# Fitting a nanobody to arsenate reductase

Our target was arsenate reductase from Alphaproteobacteria, an enzyme that reduces arsenate to arsenite. The site was a mostly helical surface mixing acidic, polar and small hydrophobic side chains.

The target sequence, possibly one domain of the protein: MKIYGIKTCDTCRKARKALPEAEFVDVREDGLPAETLQNFWNSLGEPLLNKRSTTWKTLSEEARSGDPLALISANPTLMKRPVIEANGQLYLGWTAAVQAKLLGTGA

The starting nanobody: QVQLQESGGGLVQPGGSLRLSCAASGFTFRNYYMYWVRQAPEKGLEWVSTINPGSDTTYYKDSVKGRFTVSRDNAKNTLYLQMNSLKPEDAAQYYCATNMREGKRWSTYRGQGTQVTVSS

This is the structural model for those sequences.
């Protein structure tokens, strides 16, 4: 089980506290391998983009319509967090639905 | 078919310089984001630098900022990486890459890579 996120993110901290056995990967400090990001996008799609980030709001219209994988690689805060890998599945965020699946079935 | 071919790697002393090239064919190069990734033995493919189609926006991994310069020549369908002040930790196989939307999915295309070795 892995949690991908940013160590200073409150939602990531909540997920880590609830899933103490999970390995944490800090996508800003440790980076996110290109093949891992491609798998995330192909599983989760456009919801992976964090359009509420300050970085997104500063992007030009050309950049916003361009290559989202290249942009997330360059700007990790453009990826929503956490992304949780468990039992061969990917979960986006720490929502009630994600908590129910991971805490209700895994615990 | 999309083809990317990197060249310009080699052996260099710490503090030295290399210029990598990536020849592209099989797609409209000027319309695509291009980027460099590298792979050291202990790591997956690590992102290094990105350049937009118009060449007016560049991004760099923090550890290479000020030392590496990405550029492109859209008339020659060629991507470049100028690497200055090379350090042992920069030693890796370097790949140029691009992403393309194919229906609902994005696919990554990379070349065979070129080896950069930094040693005394």
């Amino acid at each position: 089980m892995k949690i991908y996120g940013i160590k200073t993110c409150d939602t990531c901290r909540k997920a880590r506290k609830a899933l103490p056995e999970a390995e944490f990967v800090d996508v800003r400090e440790d980076g996110l391998p290109a093949e891992t990001l491609q798998n995330f996008w192909n599983s989760l799609g456009e919801p992976l983009l964090n359009k509420r980030s300050t970085t997104w709001k500063t992007l030009s219209e050309e950049a916003r319509s361009g290559d989202p994988l290249a942009l997330i690689s360059a700007n990790p805060t453009l990826m929503k967090r956490p992304v949780i890998e468990a039992n061969g599945q990917l979960y986006l965020g720490w929502t009630a639905a994600v908590q129910a699946k991971l805490l209700g079935t895994g615990a | 078919q999309v083809q990317l071919q990197e060249s310009g790697g080699g052996l260099v002393q710490p503090g030295g310089s290399l210029r990598l090239s990536c020849a592209a064919s099989g797609f409209t190069f000027r319309n695509y984001y291009m980027y460099w990734v590298r792979q050291a033995p202990e790591k997956g493919l690590e992102w290094v630098s990105t350049i937009n189609p118009g060449s007016d926006t560049t991004y760099y991994k923090d550890s290479v900022k000020g030392r590496f310069t990405v550029s492109r020549d859209n008339a020659k369908n060629t991507l470049y990486l100028q690497m200055n002040s090379l350090k042992p930790e920069d030693a890796a196989q370097y790949y140029c890459a691009t992403n393309m939307r194919e229906g609902k999915r994005w696919s990554t295309y990379r070349g065979q890579g070129t080896q950069v070795t930094v040693s005394s």

Every structure and binding effect here was computed rather than measured. Numbering runs sequentially along each chain, not by an antibody scheme.

At the start, the binder's CDR3 loop set Asn99, Arg105, Trp106 and Thr108 against the target around Gln38, Asn42 and Leu69. Its CDR1, CDR2 and framework added further contacts. Each step made one or more mutations in the running best, so mutated residues always belong to the binder.

## 1. Tyr33→Phe + Asn99→Thr + Thr108→Val

With Tyr33→Phe + Asn99→Thr + Thr108→Val, predicted binding suffered badly. Tyr33 in CDR1 had hydrogen-bonded to target Glu62, while Asn99 and Thr108 in CDR3 had bonded to target Asp67 and Gln38, respectively. The variant could not be placed reliably, and we cannot single out a culprit.

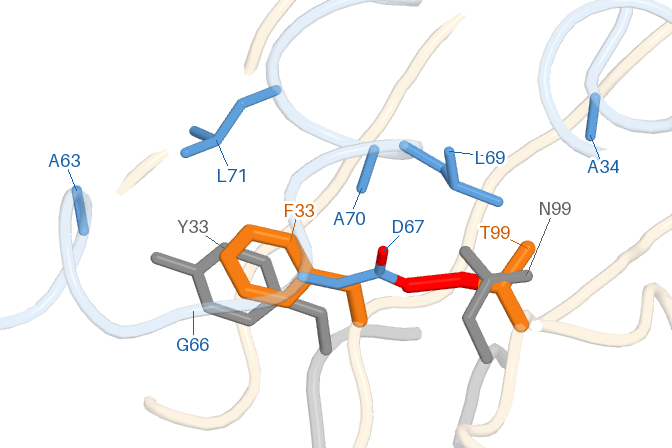
Tyr33→Phe + Asn99→Thr, with old side chains in gray, new ones in orange, and target residues including Asp67, Leu69 and Ala70 in blue. Dashes in these pictures mark polar contacts in a single prediction; some don't hold up in repeat predictions, and the text doesn't count them.

## 2. Tyr33→Phe + Asn52→Asp + Thr108→Arg

The Tyr33→Phe + Asn52→Asp + Thr108→Arg variant was expected to lose much of its affinity. No convincing complex emerged. Asn52 in CDR2 had grazed target Glu62, so an aspartate might have been repelled, but the hydroxyls at binder positions 33 and 108 disappeared too.

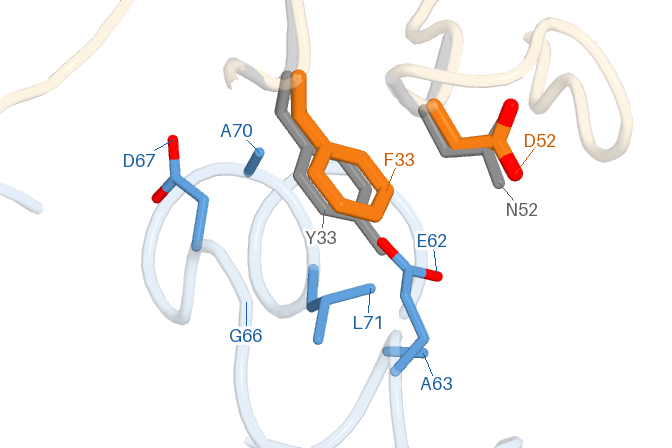
Tyr33→Phe + Asn52→Asp, overlaid on the earlier pose near target Glu62, Asp67 and Ala70.

## 3. Thr108→Asn

In the Thr108→Asn variant, modelled recognition of the target was poorer. Threonine's side-chain hydrogen bond to target Gln38 gave way to a backbone one. Elsewhere, binder Leu45 lost its backbone bond to target Ala34, and binder Tyr33 stopped packing against target Glu62. Asparagine, though also polar, may have seated the nanobody differently.

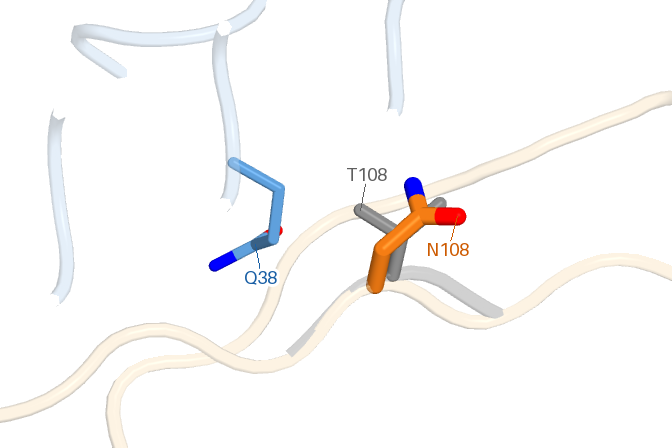
Thr108→Asn beside target Gln38.

## 4. Asn52→Tyr

Under Asn52→Tyr, computed affinity went down sharply. Asparagine had only brushed target Glu62, yet the variant had no dependable binding position. Perhaps the ring lacked room, although so faint a contact explains little.

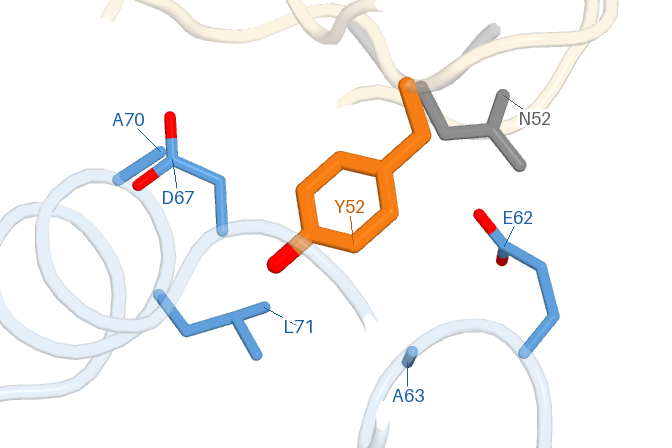
Asn52→Tyr, overlaid on the earlier pose near target Glu62, Ala63 and Leu71.

## 5. Tyr33→Phe + Asn52→Glu + Asn99→Glu

The Tyr33→Phe + Asn52→Glu + Asn99→Glu variant's predicted affinity sank far below the running best. Its contacts could not be established. The asparagines had faced target Glu62 and Asp67, so the glutamates plausibly set acid against acid, while phenylalanine removed a hydrogen-bond donor.

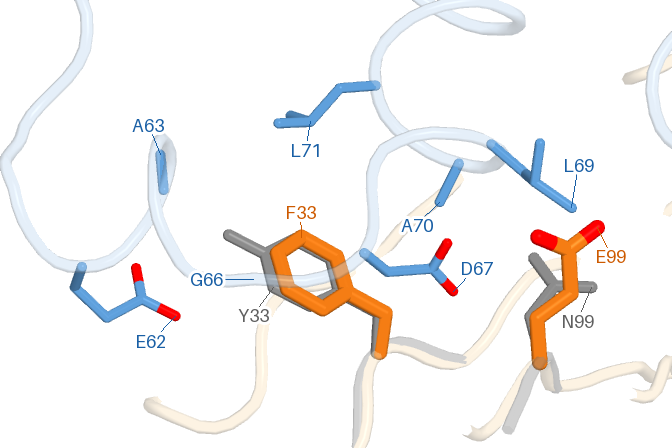
Tyr33→Phe + Asn99→Glu, overlaid on the earlier pose near target Glu62, Asp67 and Leu69.

## 6. Trp106→Tyr

For Trp106→Tyr, the computed change in binding was negligible. Tyrosine preserved tryptophan's packing against target Trp41, Pro68 and Leu69 and its backbone bond to target Asn42, though not its contact with target Asp67. Binder Lys104 gained a backbone bond to target Trp41, while binder Tyr33 and Tyr59 let go of target Glu62 and Leu71. A smaller aromatic apparently sufficed, but the starting design remained the running best.

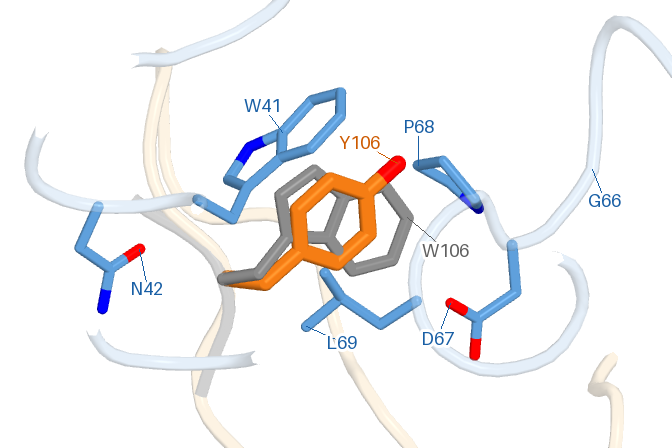
Trp106→Tyr among target Trp41, Asn42, Pro68 and Leu69.

## 7. Asn99→Arg

With Asn99→Arg, predicted binding suffered severely. Asparagine had hydrogen-bonded to target Asp67 and rested against target Leu69. You might imagine arginine pairing with that aspartate, but no credible complex formed. Its long, charged side chain may not have fitted.

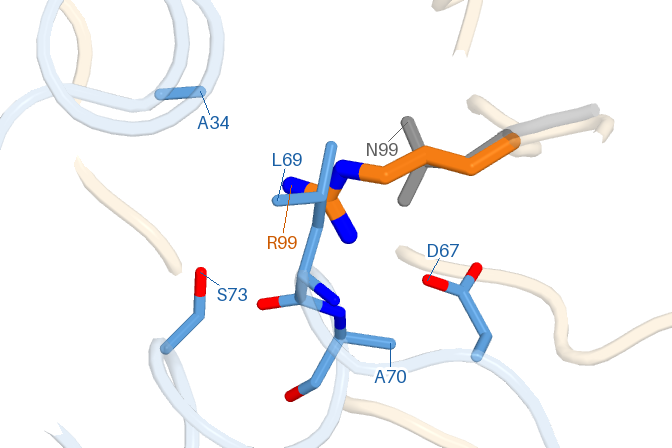
Asn99→Arg, overlaid on the earlier pose near target Ala34, Asp67 and Leu69.

## 8. Tyr33→Lys + Tyr35→Lys + Trp106→Arg

The Tyr33→Lys + Tyr35→Lys + Trp106→Arg variant was expected to bind far more weakly. The CDR1 tyrosines had met target Ala70, Tyr35 only faintly, and Trp106 had covered the hydrophobic patch around target Trp41. The new placement was uncertain, but flexible cations were probably poor substitutes for those rings.

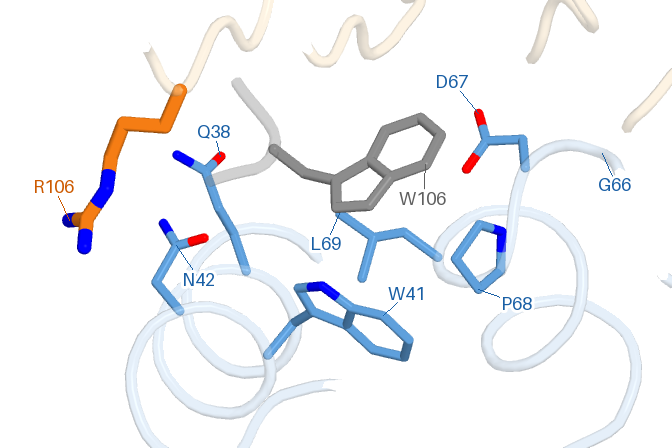
Trp106→Arg, overlaid on the earlier pose near target Trp41, Pro68 and Leu69.

## 9. Tyr59→Phe

In the Tyr59→Phe variant, modelled recognition was much poorer. This CDR2 tyrosine had lain against target Leu71 and Ala74, and removing just its hydroxyl left no trustworthy pose. The contacts do not explain this, since that hydroxyl had shown no hydrogen bond to the target.

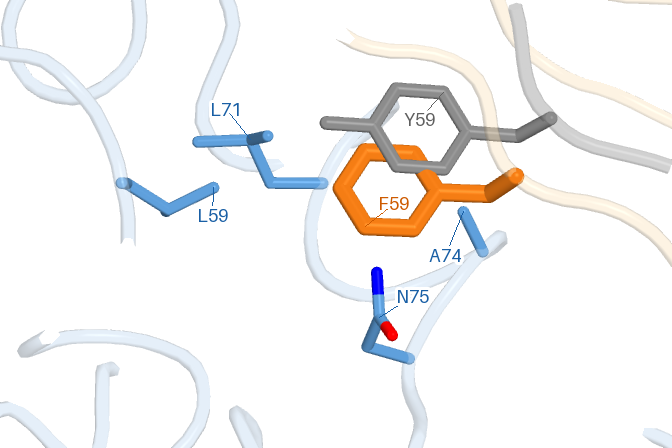
Tyr59→Phe near target Leu71, Ala74 and Asn75.

## 10. Tyr59→Arg

Under Tyr59→Arg, predicted affinity went up. Arginine hydrogen-bonded to the backbone of target Arg28 and Ser73 and packed against target Ala74 and Pro76. Its reach and hydrogen-bond-donating tip likely suited those backbone carbonyls.

The nanobody also shifted. Its framework Leu45 met target Pro33, and its Trp47 met target Asp30 and Gly31, while its Tyr33 left target Glu62 and Asp67. This variant became the running best.

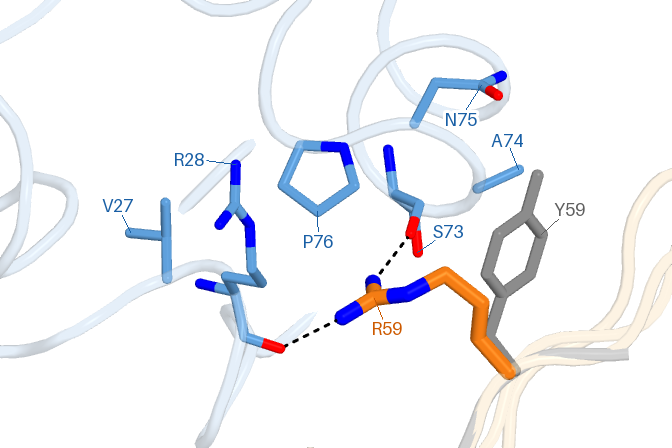
Tyr59→Arg near target Arg28, Ser73, Ala74 and Pro76, with the old binder overlaid on the new pose.

## 11. Tyr35→Ile

The Tyr35→Ile variant's computed affinity fell far below the running best. Tyr35 had by now settled against target Ala70 and Ser73, whereas isoleucine made no lasting contact, presumably for lack of reach. Binder Thr108 also lost its bond to target Ala34 and its packing with target Glu35. New packing by binder Tyr33 and Asn99 did not compensate.

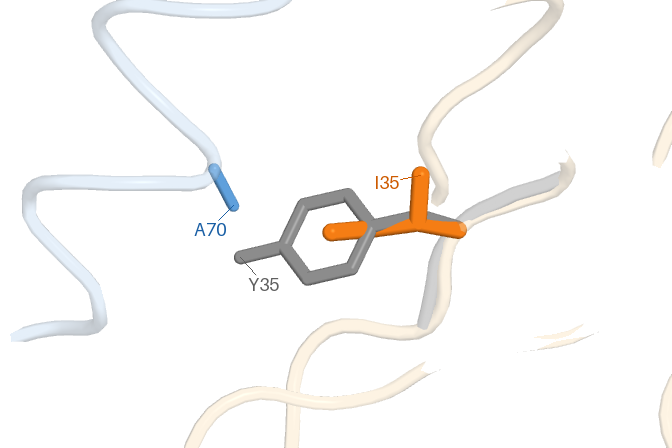
Tyr35→Ile near target Ala70, with the old binder overlaid on the new pose.

## 12. Thr50→Leu + Asn99→Ile + Arg105→Thr

For Thr50→Leu + Asn99→Ile + Arg105→Thr, the predicted change in binding was an increase. In CDR2, Leu50 traded a hydrogen bond to target Ser73 for packing, and binder Tyr35 now bonded to that serine. Ile99 kept the contact with target Leu69 and added target Ala34, while Thr105 touched target Asn42 as arginine had. Better hydrophobic fit may have helped, though this step alone could not divide the credit. All three mutations were carried forward.

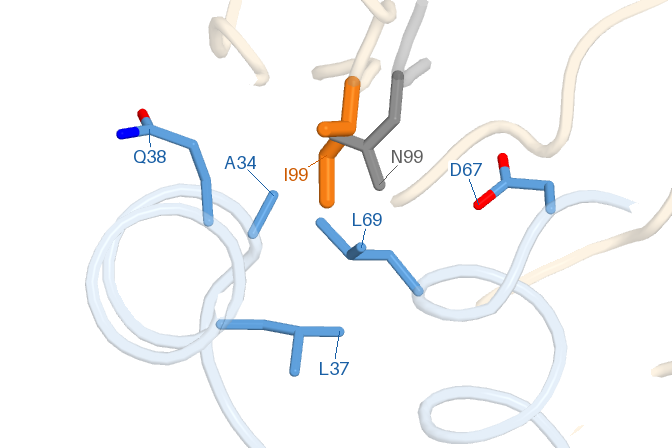
Asn99→Ile among target Ala34, Leu37 and Leu69.

## 13. Tyr35→Phe + Leu50→Ile + Thr108→Val

With Tyr35→Phe + Leu50→Ile + Thr108→Val, modelled binding suffered heavily. Phe35 and Ile50 still packed around target Ser73, but Tyr35's hydrogen bond was gone. Val108 likewise kept packing but lost threonine's bonds to target Ala34 and Gln38. Binder Thr105 and Trp106 also released target Asn42. These conservative-looking swaps may together have removed too much polar anchoring.

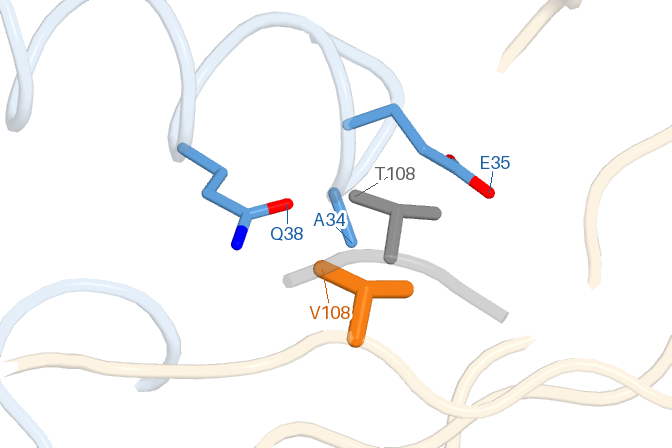
Thr108→Val beside target Ala34, Glu35 and Gln38.

## 14. Tyr33→Phe + Ser55→Gly + Thr108→Val

The Tyr33→Phe + Ser55→Gly + Thr108→Val variant was expected to lose affinity. Phe33 touched target Ala70 just as tyrosine had, and CDR2 position 55 had no stable contact before or after. Val108 again packed without hydrogen bonds, and the binder again lost its contacts with target Asn42 and its Tyr35 bond to target Ser73. Those shared losses offered a plausible explanation.

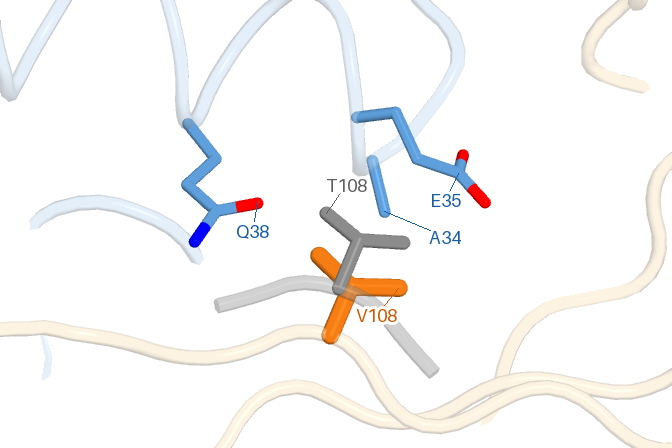
Thr108→Val with target Ala34, Glu35 and Gln38.

## 15. Arg59→Trp

In the Arg59→Trp variant, predicted recognition was far poorer. No reliable arrangement was found. A rigid indole presumably could not reproduce arginine's bridge between the backbones of target Arg28 and Ser73.

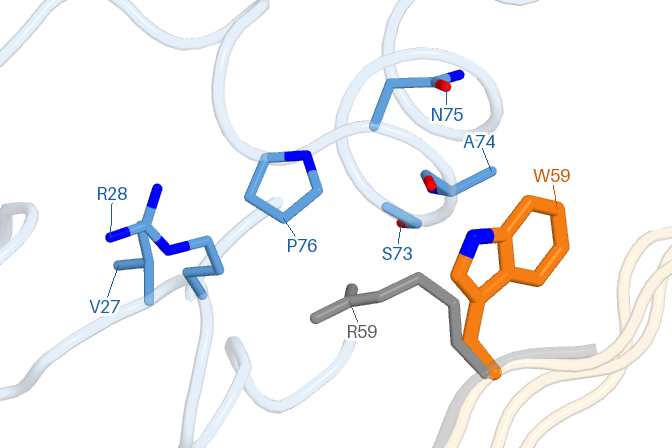
Arg59→Trp, overlaid on the earlier pose near target Arg28, Ser73 and Pro76.

## 16. Leu50→Trp + Ile99→Met + Trp106→Asn

Under Leu50→Trp + Ile99→Met + Trp106→Asn, computed affinity dropped steeply. The mutations added bulk by target Ser73, reshaped the side chain facing target Ala34 and Leu69, and removed the ring covering target Trp41 and Pro68. With no settled pose, crowding and lost packing both remained possible causes.

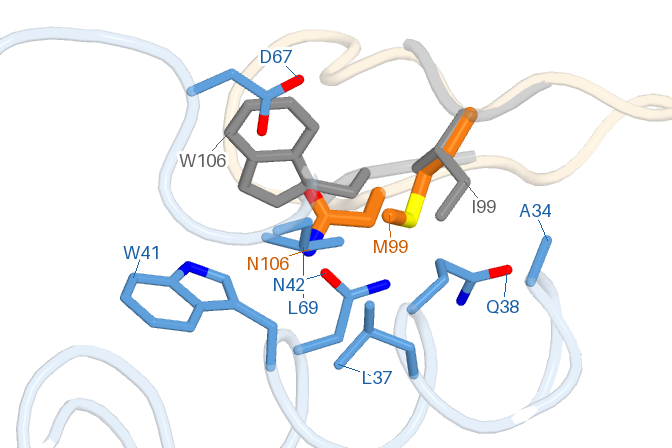
Ile99→Met + Trp106→Asn, overlaid on the earlier pose near target Ala34, Trp41 and Leu69.

## 17. Leu50→Tyr + Arg59→Val + Ile99→Phe

The Leu50→Tyr + Arg59→Val + Ile99→Phe variant's expected affinity sank far below the running best. Its placement was unresolved. Valine could not supply arginine's side-chain hydrogen bonds, and the new rings may have crowded target Ser73 and Leu69.

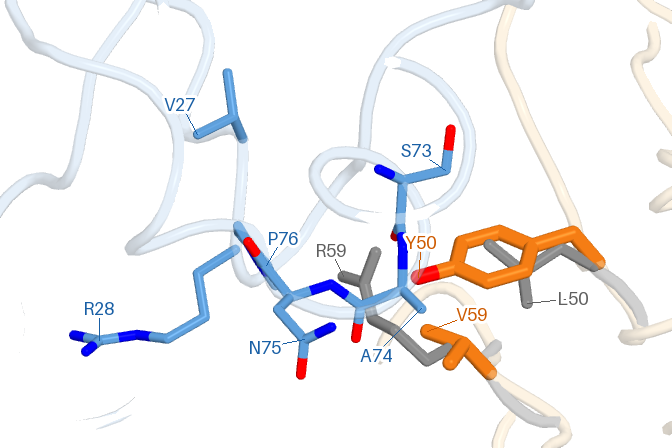
Leu50→Tyr + Arg59→Val, overlaid on the earlier pose near target Arg28, Ser73 and Ala74.

## 18. Thr105→Arg + Ser107→Lys + Thr108→Val

For Thr105→Arg + Ser107→Lys + Thr108→Val, predicted binding was essentially unchanged, and the running best stood. In CDR3, Arg105 kept the contact with target Asn42, and Lys107, like serine, merely skimmed target Gln38. Val108 lost threonine's side-chain bonds but retained its packing and its backbone bond to target Gln38. Binder Tyr35 lost its bond to target Ser73.

So valine was tolerable in this company. Comparison with steps 13 and 14 suggests that keeping CDR3's backbone bonds mattered more than keeping the Thr108 hydroxyl.

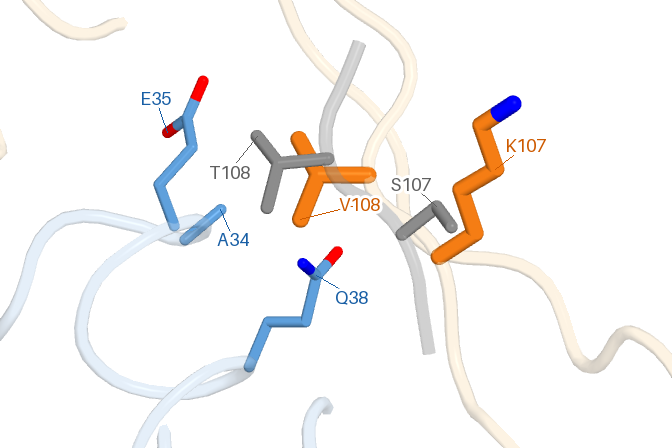
Ser107→Lys + Thr108→Val near target Ala34, Glu35 and Gln38.

## 19. Leu50→Thr

With Leu50→Thr, modelled binding suffered greatly. Threonine recovered its hydrogen bond to target Ser73 in place of leucine's packing. This reversal isolated one mutation from step 12: Leu50 mattered in this background, apparently because its packing was worth more than that bond.

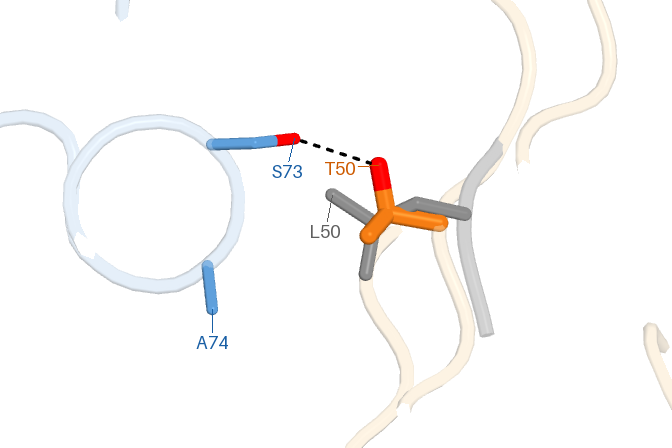
Leu50→Thr beside target Ser73 and Ala74.

## What this target wants from a binder

The overall best design carried Thr50→Leu + Tyr59→Arg + Asn99→Ile + Arg105→Thr, and was predicted to bind far better than the start.

Its sequence: QVQLQESGGGLVQPGGSLRLSCAASGFTFRNYYMYWVRQAPEKGLEWVSLINPGSDTTRYKDSVKGRFTVSRDNAKNTLYLQMNSLKPEDAAQYYCATIMREGKTWSTYRGQGTQVTVSS

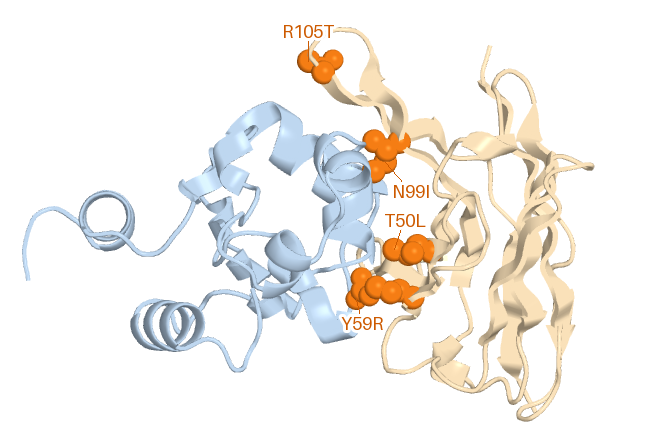
The whole final complex, with the target pale blue, the binder pale orange and side chains that differ from the start as orange spheres.

Around target Ser73, the predictions favored a binder with arginine at 59 to reach the target backbone, leucine at 50 for packing, and tyrosine at 35 to span the gap. The binder's framework also took part, though it was never varied: Val37, Leu45 and Trp47 gathered around target Pro33, while its Lys61 and Arg110 formed salt bridges with target Asp30 and Glu35.

In CDR3, they favored an aromatic at 106, tryptophan or tyrosine, over target Trp41, Pro68 and Leu69, with the loop's backbone bonded to target Gln38 and Asn42. Threonine was the safest choice at 108. Isoleucine at 99 suited its nonpolar neighbours, though its contribution was never isolated.

They argued against tyrosine at binder position 52, arginine at 99, phenylalanine or tryptophan at 59, and combinations that added acids near the target's acids or stripped away the binder's aromatic rings. Above all, they favored side chains whose size and reach fitted the surface, even when that meant giving up a hydrogen bond.